Side-chain edits in a nanobody designed against a Sulfurovum beta-lactamase

Target beta-lactamase (possibly a single domain): MKRSLTRCSVSSVWESKMQDIEIYILGGLALFTLWFIRHTINYYYGQKRKLKQLHRFAKEGDLEAQQHLAKRYRRGDMVRKSCEQAAFWYQRAAFSGDEEAKGFLQQFFENHKKRC

Starting nanobody: QVQLVESGGGVVQPGRSLRLSCAASGSIGSILFMGWYRQAPGKQRELVASINTKNGETNYADSVKGRFTISRDNSKNTMYLQMNSLKPEDTAVYYCYALALEKDDDGDDVLELYWGQGTQVTVSS

The site was largely helical, with a nonpolar surface of target A87, F88, F95, F108 and F109 alongside polar E84, Q91 and R92. Numbering is sequential along each chain rather than by an antibody scheme. All structures and binding outcomes were computed, and none came from an assay.

The L99->V, L111->G variant showed reduced predicted binding. Both CDR3 leucines had touched target F108, and binder L111 also met target C83 and A87. No reliable pose emerged, but the smaller side chains presumably buried less nonpolar surface.

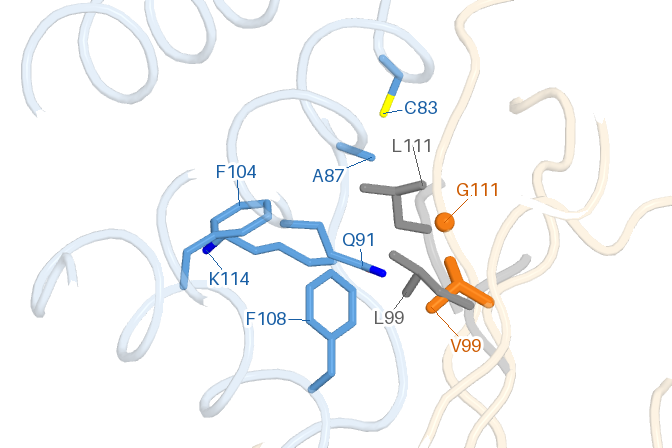
L99->V and L111->G overlaid on the earlier pose near target A87 and F108, with old side chains gray, new ones orange and target residues blue. Only one of the repeated predictions is pictured each time, with dashes for its possible hydrogen bonds; the text goes by what most predictions agree on, which may be fewer bonds.

The L99->E, D108->R variant was predicted to perform far worse than the starting design. Its placement was uncertain, but these CDR3 edits plausibly put a charge against target F108 and turned a salt bridge with target R115 into repulsion.

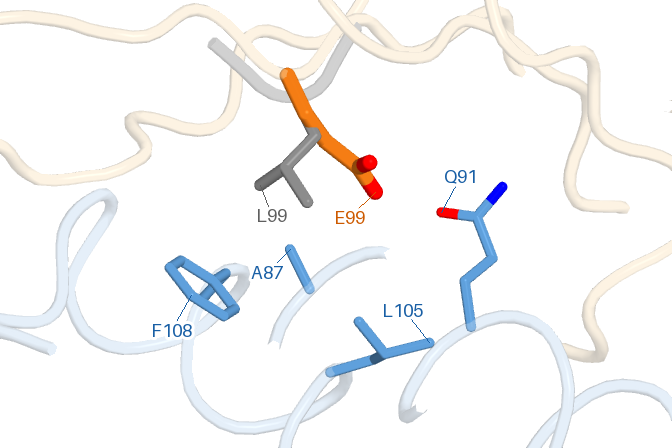
L99->E overlaid on the earlier pose near target L105 and F108.

The D109->N, L111->T variant probably bound far worse, according to the prediction. Both original CDR3 residues had rested against target C83. Small, polar threonine may have covered this patch poorly, although there was no dependable structure to examine.

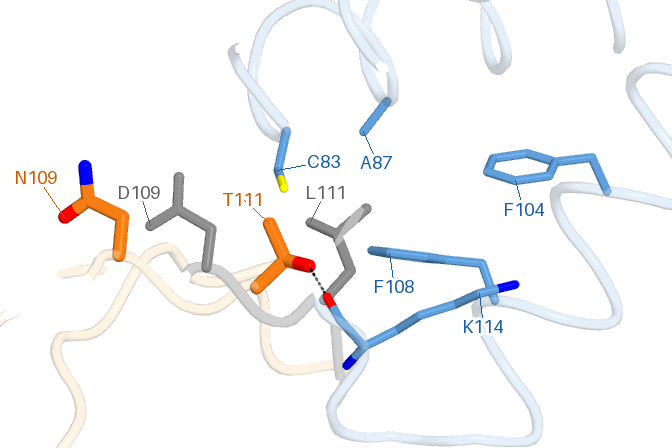
D109->N and L111->T with target C83, A87 and F108.

After L101->I and L111->V, predicted affinity was lower. Both CDR3 positions had contacted target C83 and both stayed hydrophobic, suggesting that length or branching also mattered. The binding geometry was unresolved.

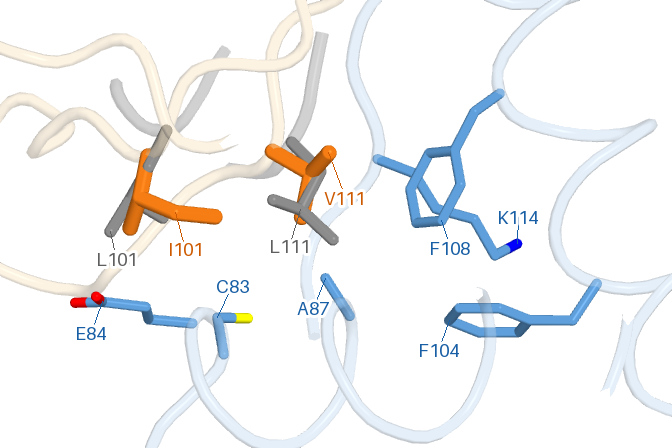
L101->I and L111->V with target C83, A87 and F108.

With S50->Y and L111->R, the nanobody was expected to bind far less readily. Binder S50, in CDR2, had hydrogen-bonded to target Q91 and touched target F95. Bulk there and charge at the nonpolar contact of binder L111 could both have interfered, but no trustworthy pose was obtained.

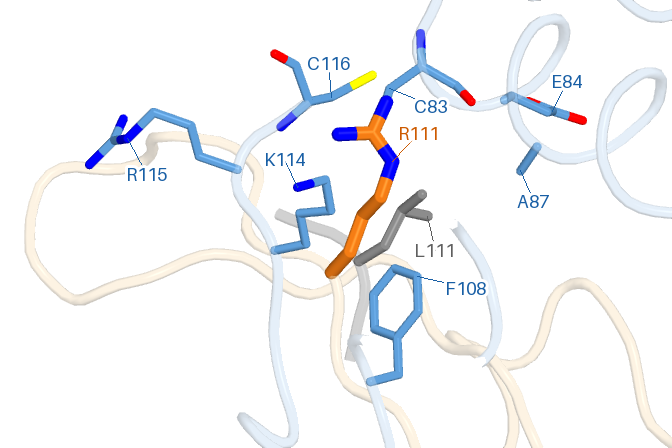
L111->R overlaid on the earlier pose near target F108, K114 and R115.

For S50->Y alone, computed affinity decreased relative to the starting design. The complex could not be modelled confidently. In this setting, tyrosine may have sacrificed serine's hydrogen bond to target Q91 without enough gain in packing.

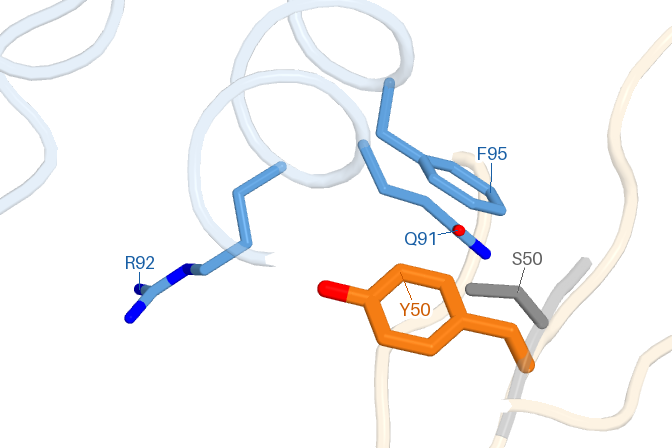
S50->Y with target Q91, R92 and F95.

The K54->R variant showed essentially unchanged predicted binding and was not kept. The CDR2 lysine had only grazed target E84, whereas arginine lay against it and formed a salt bridge. The cost of removing water from the charges may have cancelled that gain.

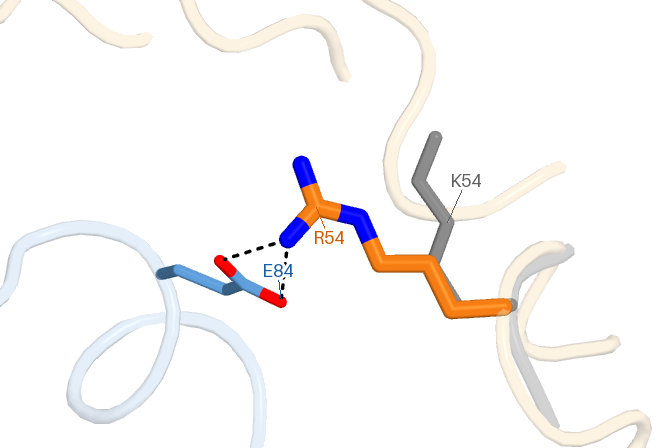
K54->R with target E84.

The D104->A, L113->S variant was predicted to perform far worse than the starting design. In CDR3, binder D104 had paired with target R115, and binder L113 had covered target F108 and F109. No clear pose resulted, and losing either the charge or the hydrophobic cover could have been responsible.

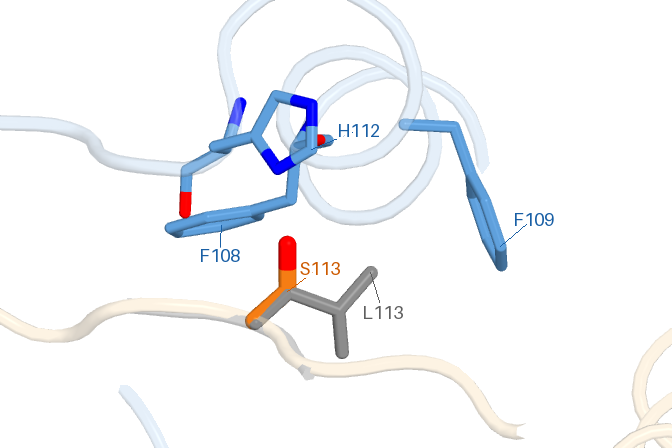
L113->S overlaid on the earlier pose near target F108, F109 and H112.

The S50->Y, L113->M variant was expected to bind about as well as the starting design, which was retained. Tyrosine lay against target Q91 and F95, and binder Y97 gained a hydrogen bond to that glutamine. Methionine kept contact with target F108 but not F109, and added a hydrogen bond from its backbone to target H112. Since the tyrosine alone had been unfavorable, methionine apparently compensated.

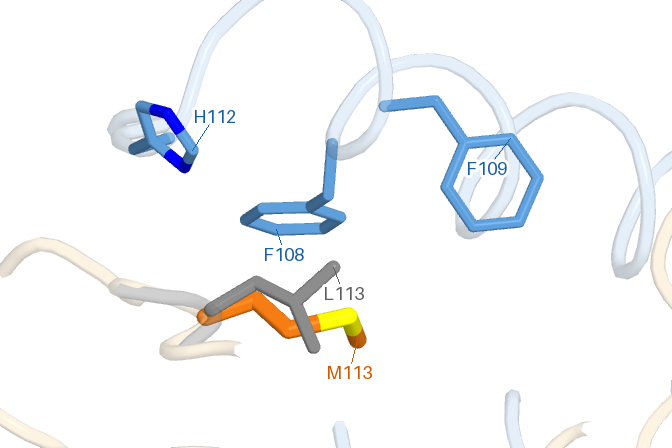
L113->M with target F108, F109 and H112.

After L99->F and G107->Y in CDR3, predicted affinity was higher, and both edits were carried forward. The pose shifted, and the phenylalanine met target A87, F88 and Q91 instead of F108. Binder framework Q44 reached target Q106, binder F33 exchanged target A87 and Q91 for R92, and binder L32 left target E84. Binder Y107 made no consistent contact, so the broad ring of binder F99 against the helix seemed the likelier cause, though neither edit was tested alone.

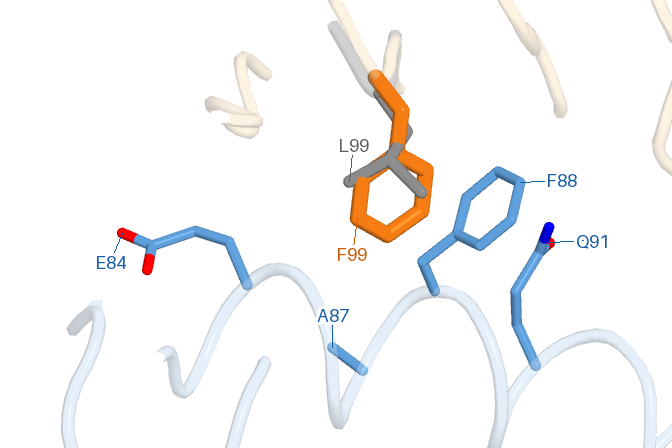
L99->F with target A87, F88 and Q91, the old binder overlaid on the new pose.

With L113->F, the nanobody was expected to bind more readily, and this became the best design so far. Like leucine, the CDR3 phenylalanine touched target F108 and F109, although a backbone hydrogen bond to target K114 disappeared. Among other adjustments, binder L32 gained target F88 and binder F99 gained target E84. A larger aromatic face probably suited the two target rings better.

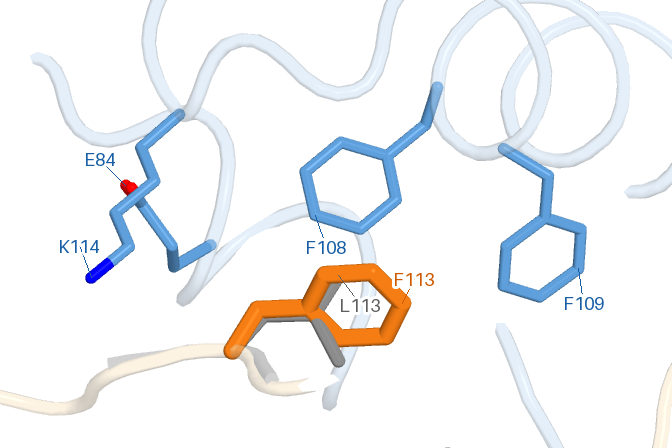
L113->F with target F108, F109 and K114.

For S30->N with S50->N, computed affinity increased relative to the best design so far, and both were kept. Binder position 30, in CDR1, had no stable contact before or after. Binder S50 had by now been touching only target F95, and asparagine preserved that contact while restoring a hydrogen bond to target Q91. Its longer polar side chain plausibly explained the gain, but the edits were not separated.

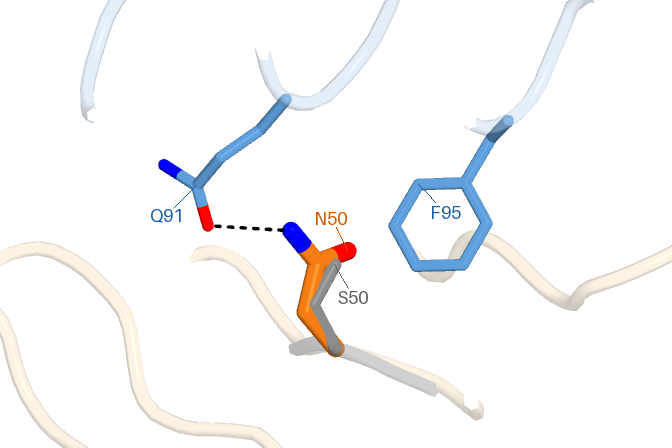
S50->N with target Q91 and F95.

The L111->K variant showed reduced predicted binding. In the shifted pose, this CDR3 leucine had lain against target E84, Q85 and F88. Lysine kept the latter two and hydrogen-bonded through its backbone to target Q85, while binder E112 lost its salt bridge with target K113. Poorer nonpolar packing may have outweighed the new contacts.

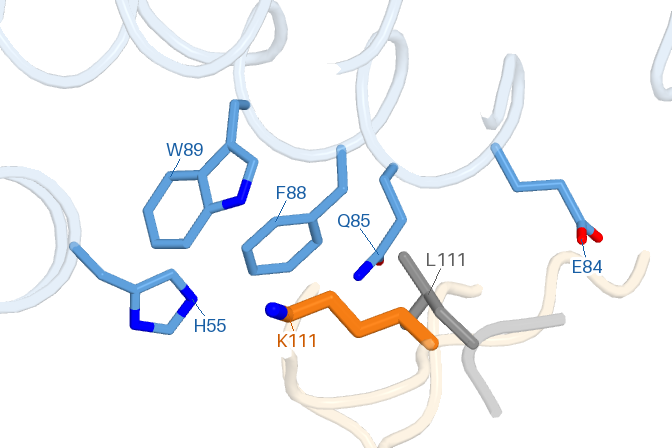
L111->K with target E84, Q85 and F88.

The L32->R variant was predicted to perform far worse than the best design so far. This CDR1 position traded packing against target F88 for a salt bridge with target E84. The pose moved, separating binder Q44, R45 and F99 from target Q106, H112 and E84, respectively. The new charge pair apparently could not repay that wider disruption.

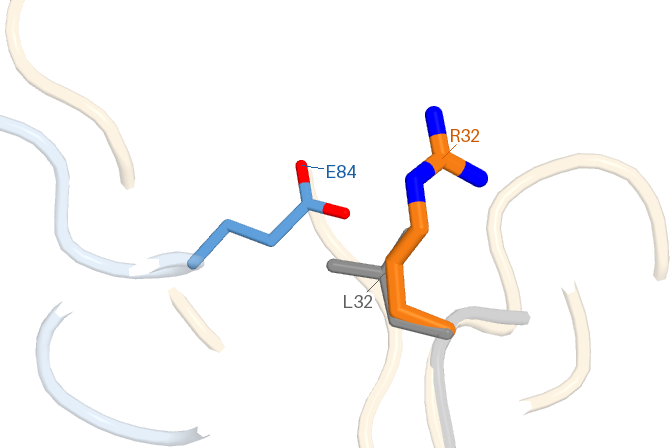
L32->R with target E84, the old binder overlaid on the new pose.

The F33->W, L111->K variant was expected to bind about as well as the best design so far and was not adopted. Tryptophan extended the CDR1 contact with target F88 to Q91 and R92, while lysine touched only target F88. Because the lysine alone had been unfavorable, the larger ring probably offset its cost.

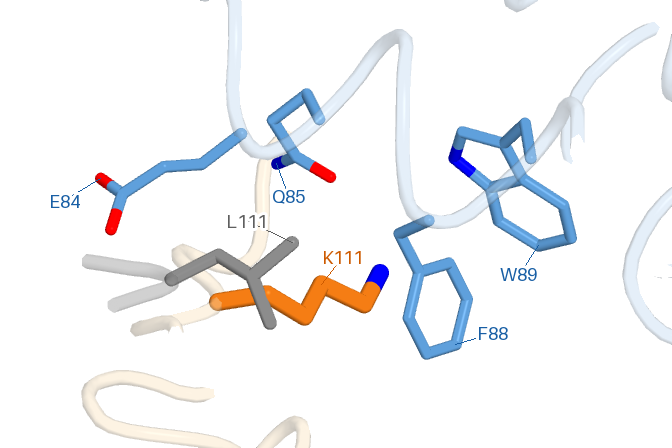
L111->K with target E84, Q85, F88 and W89.

After F33->W and E112->H, predicted affinity was about the same, and neither edit was kept. Tryptophan again spanned target F88, Q91 and R92. The CDR3 glutamate had paired with target K113 but also sat near the like-charged target E84, whereas histidine made no lasting contact. An attraction and a repulsion may have been removed together.

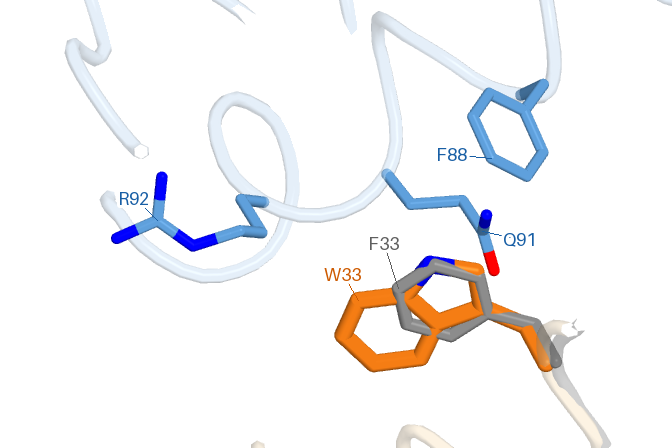
F33->W with target F88, Q91 and R92.

With F33->W and L101->I, the nanobody was expected to bind much as before, so the best design so far stood. Tryptophan made the same broader contacts, and CDR3 position 101 had no steady partner with either side chain. Binder F99 and L111 lost target E84, and binder E112 lost its salt bridge, perhaps balancing the added packing.

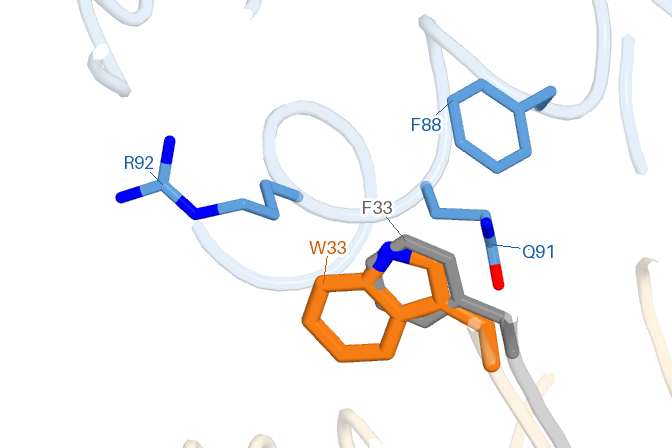
F33->W beside target F88, Q91 and R92.

The best design overall carried S30->N, S50->N, L99->F, G107->Y and L113->F. It was predicted to bind far better than the starting design, with a confidently modelled interface.

Final nanobody: QVQLVESGGGVVQPGRSLRLSCAASGSIGNILFMGWYRQAPGKQRELVANINTKNGETNYADSVKGRFTISRDNSKNTMYLQMNSLKPEDTAVYYCYAFALEKDDDYDDVLEFYWGQGTQVTVSS

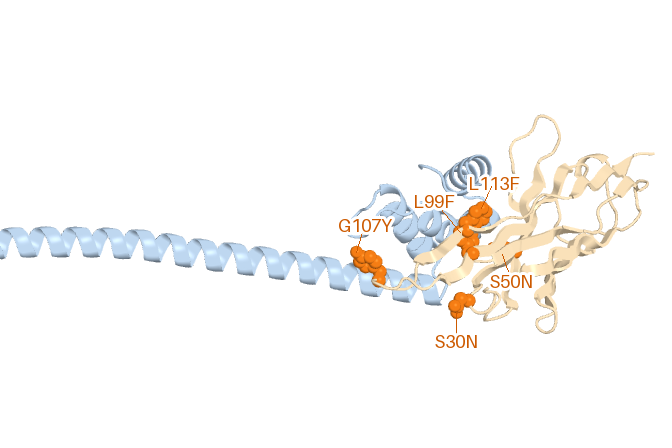
The final complex, with the target pale blue, the binder pale orange and side chains that differ from the start as orange spheres.

The predictions favored hydrophobic cover for the target's helical phenylalanines: aromatic binder F99 against target A87, F88 and Q91, aromatic binder F113 against target F108 and F109, and nonpolar binder L32, F33 and L111 around target F88. A compact polar side chain suited binder position 50, where asparagine joined binder Y97 in hydrogen-bonding to target Q91. The framework also carried part of the interface, with binder Y37, R45 and L47 surrounding target F109, although these were never edited. The predictions disfavored replacing binder L32 or L111 alone with a positive residue, as well as paired edits that put small or polar side chains at binder positions 99, 111 or 113. New salt bridges to target E84 brought no predicted benefit.